# Side-chain replacements in a nanobody against PCu(A)C

The target was the copper chaperone PCu(A)C from Thermomonas.

Target sequence: MKSILLCLSFFLLAACAQQDHQRIGNLVVSVPWSRETPPTASVAAGFVTIQNKGDRDDQLLRIESASAKRVELHEMRHDNGVMRMRQRVDGVPIPAGQTVVLKPGADHAMFIEPVRHAVAGEQLQATLVFRDAGRLPVAFKVRGMAEQGEGGHGHH

Starting nanobody, numbered sequentially: QVQLVESGGGLVQAGGTLKLSCAASGSVSYAFMEAWYRQAPGKQRELVASIFFGFYINYADSVKGRFTISKDNAENTLYLRMNSLKPEDTAVYYCKAGDFSSGEFRPYWGQGTQVTVSS

Computed backbone of the complex, before any changes:
């Protein structure tokens, strides 16, 4: 009687853990995410982690989405003490055995002129296009706003 | 055209507190790369604090634990609360915002507000 309930609980936890990442070929792709934007926003950010478990280099060539006019891949650079963004027109390299992180303040995706501004709890549908691994449909989960002052260092 | 207007600067004694504001005016589009910079006489402009996409915050080492950046999206106003001010914090403080307009990234700068910290 009691043993059956315990087995069910473990099964459900394992099933949830198995659905946190997607695989394509030798690449393991995290659940992509975005941040909500105000209604007037003309862009939305996209973030994802890509692990290459293979022995051959790959490359994220582009991201495609019907939910935006286009998606660009960008890097952050410092020029004379000023931060700037620059488009990676050739995409993002995914070296063999390495983990590549698209995150705020580093390489990231930009959804340009999305059909709808990013709304917390919704998703931005897209396709990751890899040079060798192929095409991976994904959904960028839109997260709500974080508390003020909590991103880096500082106190309330 | 977007205009950024800083306010809240002034003269303060060491150990004091100031709160800077940066308000956007005119026809405003969403700014997603917002920051405070400062420039002391004879020095290069330096980043003080940044907030990307309204949530990703970074501080210069010299101000960590003393300064707080925040954004009020409803008022479209960027803030910098400066506690435990030191004479070396004396500078003109500039806000910067970035936006995507006409198919390109467009940076905007405020005209600056003077902060003077007396010993």
């Amino acid at each position: 009687m009691k043993s059956i309930l315990l087995c069910l609980s473990f099964f459900l936890l394992a099933a949830c853990a198995q659905q946190d990442h997607q695989r394509i070929g030798n690449l393991v792709v995290s659940v992509p995410w975005s941040r909500e934007t105000p209604p007037t926003a003309s862009v939305a950010a996209g973030f994802v982690t890509i692990q290459n478990k293979g022995d051959r280099d790959d490359q994220l060539l582009r991201i495609e989405s019907a939910s935006a006019k286009r998606v660009e891949l960008h890097e952050m650079r410092h020029d004379n003490g000023v931060m700037r963004m620059r488009q990676r027109v050739d995409g993002v390299p995914i070296p063999a055995g390495q983990t590549v992180v698209l995150k705020p303040g580093a390489d990231h995706a930009m959804f340009i002129e999305p059909v709808r501004h990013a709304v917390a709890g919704e998703q931005l549908q897209a396709t990751l296009v890899f040079r060798d691994a192929g095409r991976l449909p994904v959904a960028f989960k839109v997260r709500g706003m974080a508390e003020q002052g909590e991103g880096g260092h500082g106190h309330h | 055209q977007v205009q950024l207007v800083e306010s809240g600067g002034g003269l303060v004694q060491a150990g004091g507190t100031l709160k800077l504001s940066c308000a956007a005016s005119g026809s405003v589009s969403y700014a997603f790369m917002e920051a405070w910079y400062r420039q002391a006489p004879g020095k290069q402009r330096e980043l003080v604090a940044s907030i990307f996409f309204g949530f990703y915050i970074n501080y210069a080492d010299s101000v960590k634990g003393r300064f707080t950046i925040s954004k009020d999206n409803a008022e479209n106003t960027l803030y910098l609360r400066m506690n435990s001010l030191k004479p070396e914090d004396t500078a003109v403080y500039y806000c910067k915002a970035g936006d995507f307009s006409s198919g390109e990234f467009r940076p905007y700068w405020g005209q600056g507000t003077q902060v003077t910290v007396s010993s």

All structures and binding outcomes here were computed predictions, not measurements.

## F32Y+F105A

Replacing Phe32 in the nanobody's CDR1 and Phe105 in its CDR3 left the score about level, so the starting sequence remained the working design. Phe32 had touched target Val43, Met85 and Met110, whereas Tyr32 reached only Met85. Ala105 gave up a contact with target Met85, and in this pose these losses apparently mattered little.

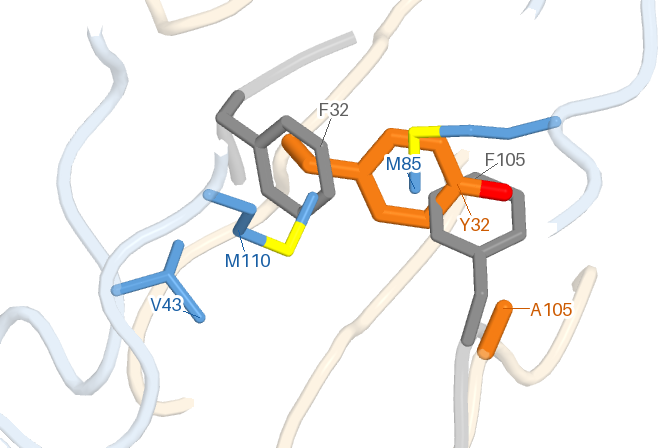
F32Y+F105A, with old side chains in gray, new ones in orange, and target Val43, Met85 and Met110 in blue. Dashes in these pictures mark polar contacts in a single prediction; the text counts only contacts that most of the models share.

## F52I+F55Q

This CDR2 variant was inferior by the score. Ile52 kept target Met83 but lost Met76 and Gly105. Gln55 hydrogen-bonded to target Arg35 but abandoned Trp33, Phe47 and Pro104. One polar bond probably could not repay the lost packing, although either replacement could have been responsible.

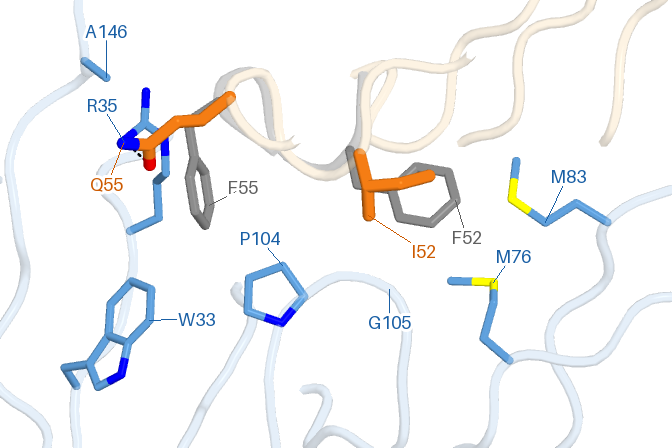
F52I+F55Q with target Trp33, Arg35, Met76, Met83 and Pro104.

## F32Y

On its own, F32Y made no appreciable difference and was not kept. Tyr32 lay against target Val43, Met85 and Met110 just as phenylalanine had, suggesting room for a hydroxyl but no use for it.

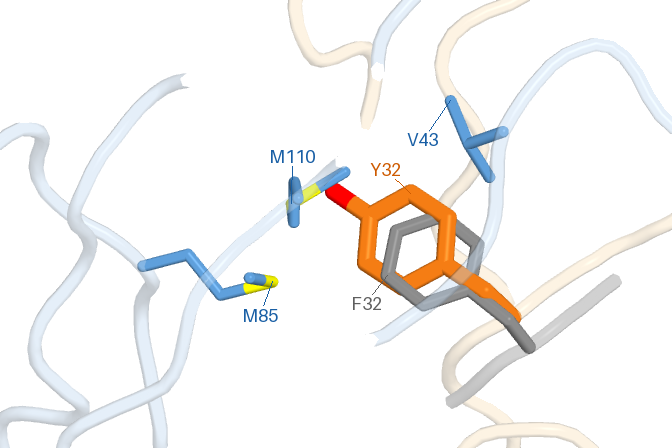
F32Y beside target Val43, Met85 and Met110.

## M33F+D99K

Changing CDR1 and CDR3 together gave a variant far superior by the score, which became the working design. Met33 had rested on target Met76, Met83 and Met85, and Asp99 had grazed target Ser42, yet neither new residue held a steady contact. Instead the nanobody shifted, bringing its Tyr30 to target Thr37 and Val43 and its Phe100 to target Glu113. The benefit may thus have been indirect, and it could not be assigned to either replacement.

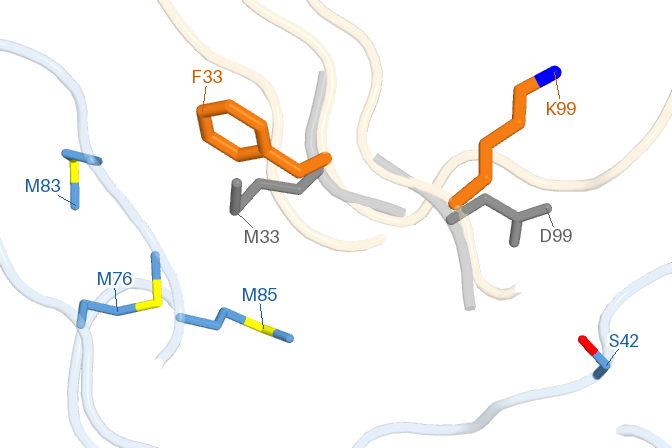
M33F+D99K with target Ser42, Met76, Met83 and Met85.

## F55L+N58Y

By the score, this CDR2 pair was far inferior. Leu55 lost target Trp33, while Tyr58 found target His78. The pose moved, and framework Tyr37 lost both its packing against target Val82 and its hydrogen bond to the Met83 backbone. The cost plausibly extended well beyond the edited loop.

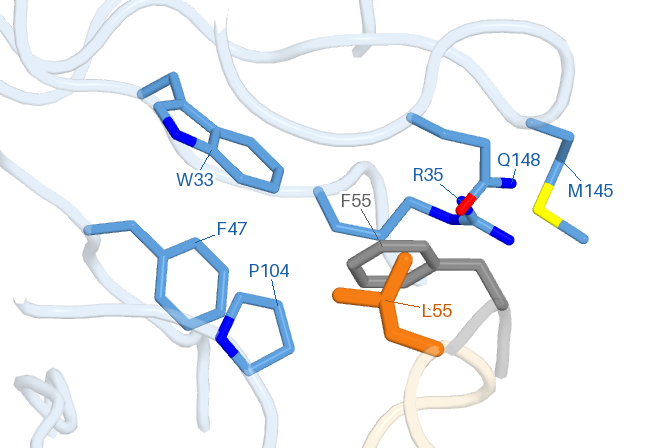
F55L near target Trp33, Arg35, Phe47 and Pro104.

## P107S

Serine at CDR3 position 107 proved superior by the score and was carried forward. Neither it nor the proline touched the target consistently. Elsewhere, nanobody Phe52 exchanged target Met76 for Phe47, Pro104 and His108, and nanobody Tyr30 left target Thr37 and Val43. Removing proline's backbone constraint may have let the loops settle differently, but no direct contact explained the gain.

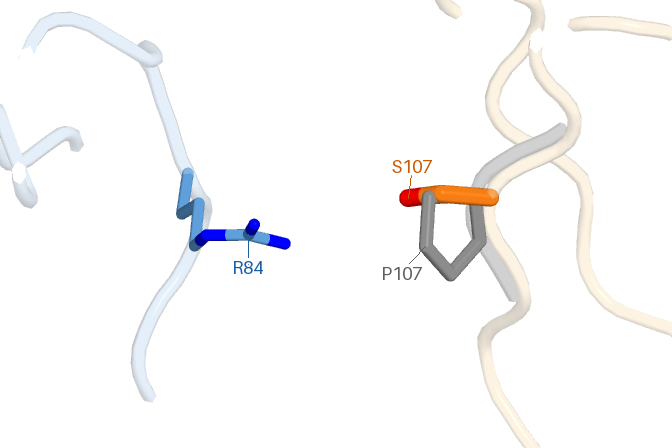
P107S shown with target Arg84.

## K96R

This CDR3 replacement was far inferior by the score. Arg96 preserved lysine's hydrogen bond to the backbone of target Met83, but placed its positive charge near target Arg84. Repulsion was a likely cause: conserving a charge does not conserve its position.

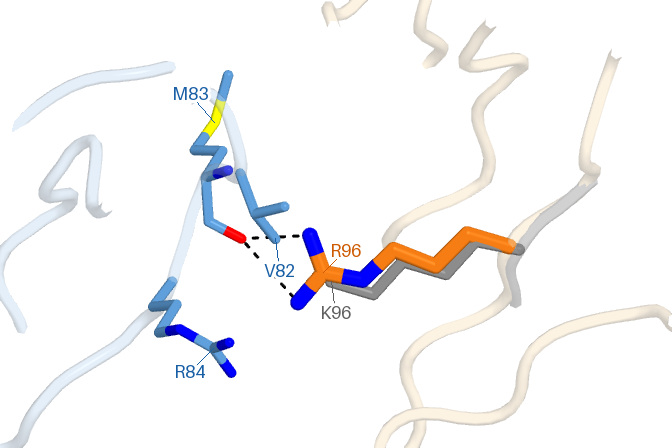
K96R beside target Val82, Met83 and Arg84.

## V28N+F100Y

Superior by the score, this pair entered the working design. In CDR1, Asn28 made a backbone hydrogen bond to target Thr40, where valine had lacked a stable partner. In CDR3, Tyr100 retained a backbone hydrogen bond to target Ser42 and packing against Val43, Ile112 and Glu113, and added a hydrogen bond to that glutamate. Either new bond might have helped.

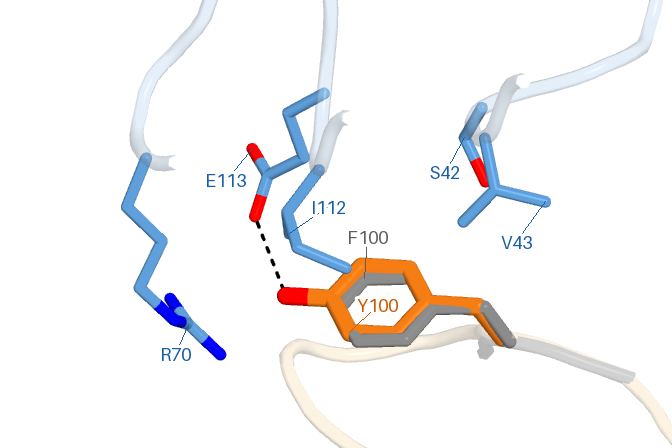
F100Y among target Ser42, Val43, Ile112 and Glu113.

## G103K

The score hardly moved with lysine at CDR3 position 103, so glycine stayed. Gly103 had only brushed target Glu113, and Lys103 came near the like charge of target Lys69. Flexible lysines can perhaps accommodate such an approach cheaply.

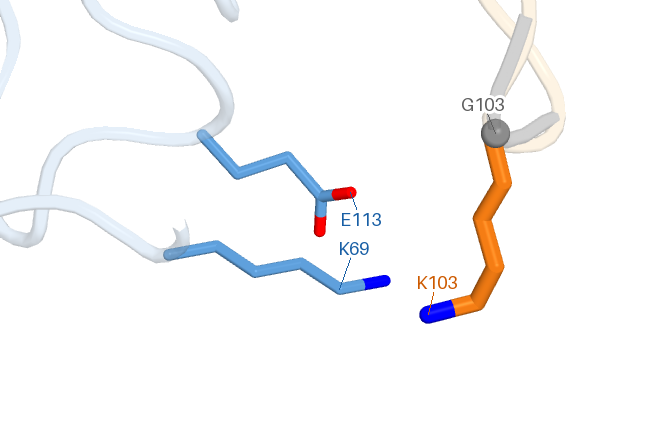
G103K with target Lys69 and Glu113.

## F53I

Isoleucine at CDR2 position 53 was inferior by the score. Phe53 had spanned target Thr37, Val43, Ala44, Ala45 and Met110, while Ile53 reached only Ala45 and Phe47. The smaller, branched side chain seemed unable to cover this largely nonpolar surface.

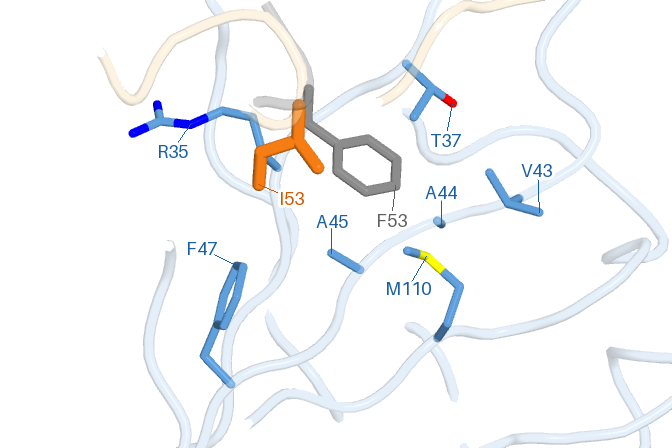
F53I against target Thr37, Val43, Ala44, Ala45, Phe47 and Met110.

## F32Q+Y56W

These CDR1 and CDR2 replacements gave a variant inferior by the score. Gln32 lost target Met110, and Trp56 kept target Pro104 and Gly105 but lost Gly151. Nanobody Tyr100 also lost its bond to target Ser42. A polar amide may have suited the hydrophobic patch poorly, though its effect was not isolated.

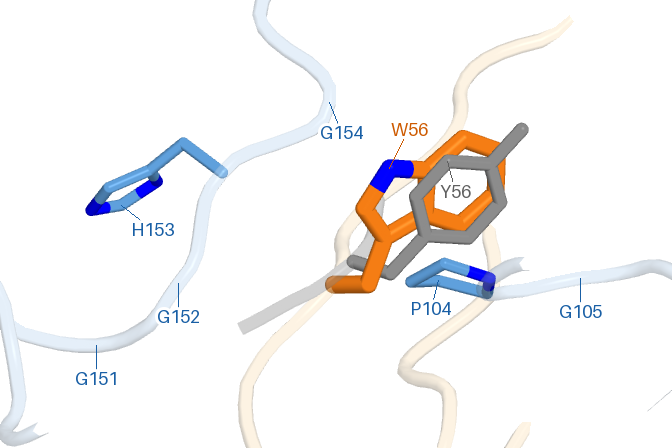
Y56W near target Pro104, Gly105 and Gly151.

## Y30I+F32L

With two CDR1 rings exchanged for aliphatic side chains, the design was far inferior by the score. Ile30 held target Ala41 but not Pro38, and Leu32 fell short of target Met110. Nanobody Phe53 and Tyr100 also lost contacts. Hydrophobicity alone appeared insufficient at one or both positions.

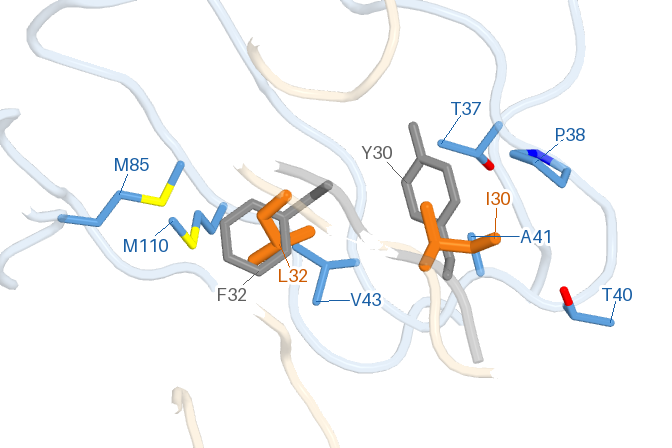
Y30I+F32L with target Pro38, Ala41, Val43, Met85 and Met110.

## Y100W

Tryptophan at CDR3 position 100 was roughly equivalent by the score and was not adopted. It reproduced tyrosine's contacts, including the hydrogen bond to target Glu113, so the larger ring apparently had nothing to add.

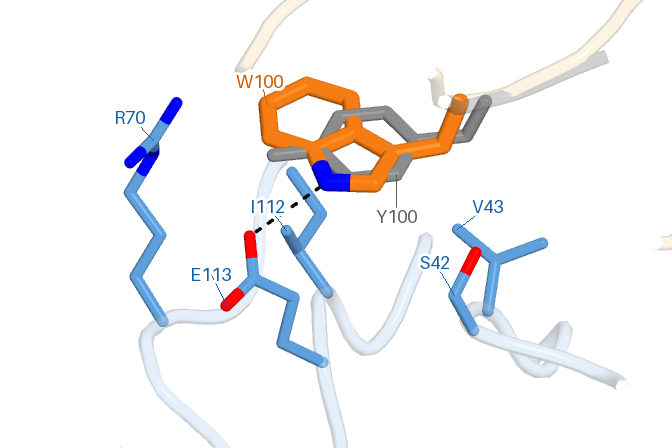
Y100W among target Ser42, Val43, Ile112 and Glu113.

## Y56F

Removing the hydroxyl from Tyr56 in CDR2 left the score much as it was, and tyrosine remained. Both rings lay against target Pro104, Gly105 and Gly151, suggesting that this contact did not need the hydroxyl.

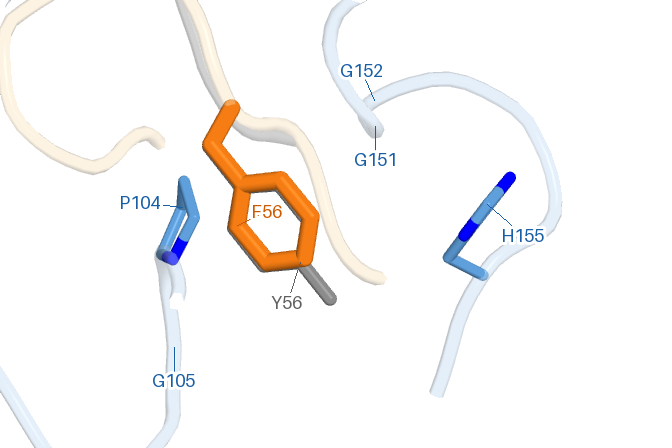
Y56F beside target Pro104, Gly105 and Gly151.

## Y30W+Y100F

This variant scored on a par with the working design and was set aside. Trp30 in CDR1 added target Thr37 to Pro38 and Ala41, while Phe100 in CDR3 lost the hydrogen bond to target Glu113. Either that bond was worth little or the two changes offset each other.

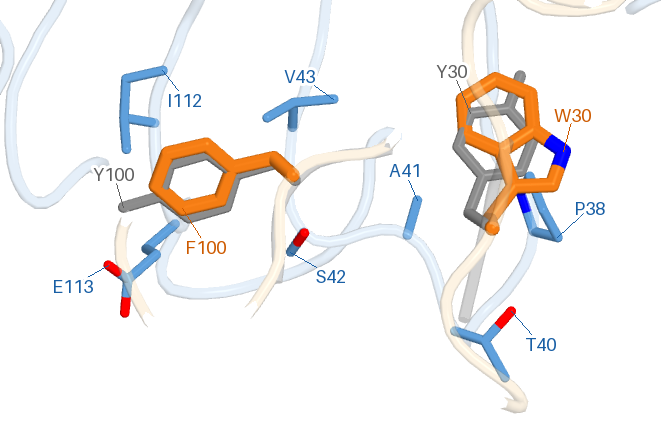
Y30W+Y100F with target Pro38, Ala41, Val43, Ile112 and Glu113.

## F52P+F105S

The score placed this CDR2 and CDR3 variant as far inferior. Pro52 lost target Phe47, Pro104 and His108. Phe105 by now covered target His74, Met85, Met110 and Ile112, but Ser105 kept only Met85, adding a hydrogen bond to its backbone. The pose also shifted. Lost packing at either site, or backbone strain from proline, could account for the result. The earlier tolerance of F105A came when that ring had a much smaller footprint.

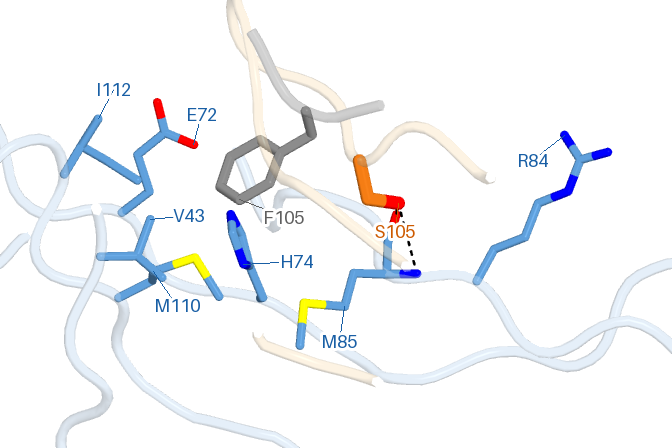
F105S near target His74, Met85, Met110 and Ile112.

## G54D+Y100W

No clear change in score followed this pair, and the working design stood. Asp54 in CDR2 only skimmed target Pro38, Met145 and Gly151, perhaps too lightly for its charge to matter. Trp100 kept its packing and its bond to target Glu113, though not the one to Ser42.

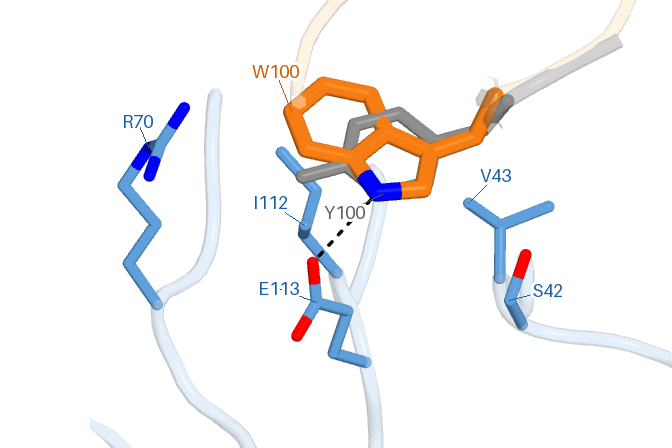
Y100W with target Ser42, Val43, Ile112 and Glu113.

## F53V+Y100M

This combination was far inferior by the score. Val53 in CDR2 retained only target Ala45. Met100 in CDR3 still touched target Val43 and Ile112, but lost the hydrogen bonds to Ser42 and Glu113. The result agreed with F53I in suggesting a need for a ring at position 53, although methionine may have shared the cost.

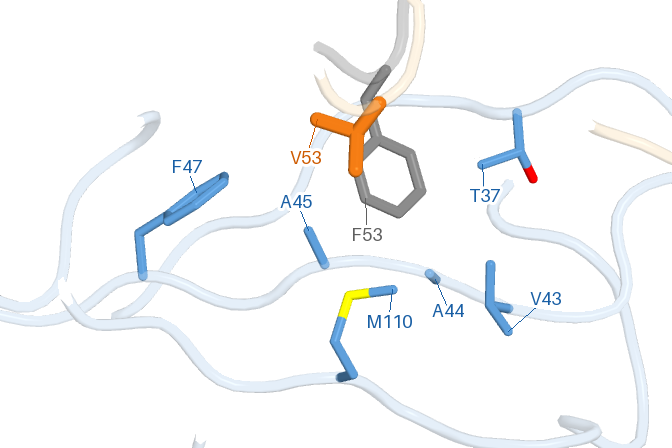
F53V against target Thr37, Val43, Ala44, Ala45 and Met110.

## V28N+M33F+D99K+F100Y+P107S

The best design carried these five replacements. It was far superior to the start by the score, and its interface was predicted with confidence.

Final sequence: QVQLVESGGGLVQAGGTLKLSCAASGSNSYAFFEAWYRQAPGKQRELVASIFFGFYINYADSVKGRFTISKDNAENTLYLRMNSLKPEDTAVYYCKAGKYSSGEFRSYWGQGTQVTVSS

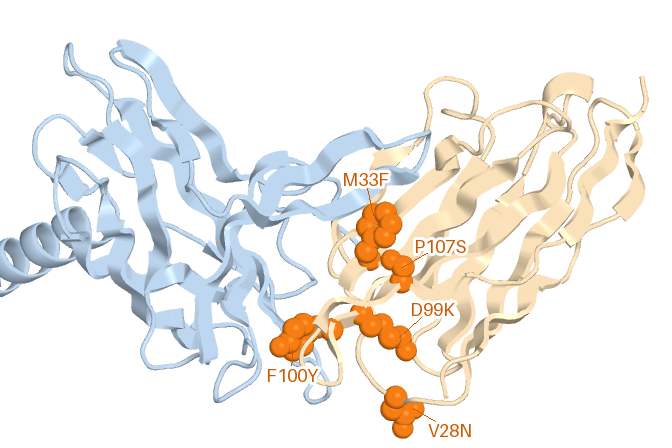
The final complex, with the target in pale blue, the nanobody in pale orange and the replaced side chains as orange spheres.

The predictions favored aromatic side chains spread over the target's nonpolar surface. Nanobody Phe53, against target Val43 to Ala45, had the clearest individual support. Paired replacements also pointed to rings at binder positions 30 and 32, over target Pro38 and Met110, at 52 and 55, around target Phe47 and Pro104, and at 105, over target Met85 and Ile112. Binder position 56 accepted tyrosine or phenylalanine, and position 100 accepted either of these or tryptophan.

Polar contacts completed the modelled interface: nanobody Tyr37 and Lys96 bonded to the backbone of target Met83, Asn28 to target Thr40, and Tyr100 to target Ser42 and Glu113. The predictions also favored keeping the binder's Phe33 and Lys99 pair and its Ser107, despite their lack of steady contacts. They disfavored arginine at position 96, beside target Arg84, and generally penalized exchanging well-packed rings for smaller aliphatic or polar side chains.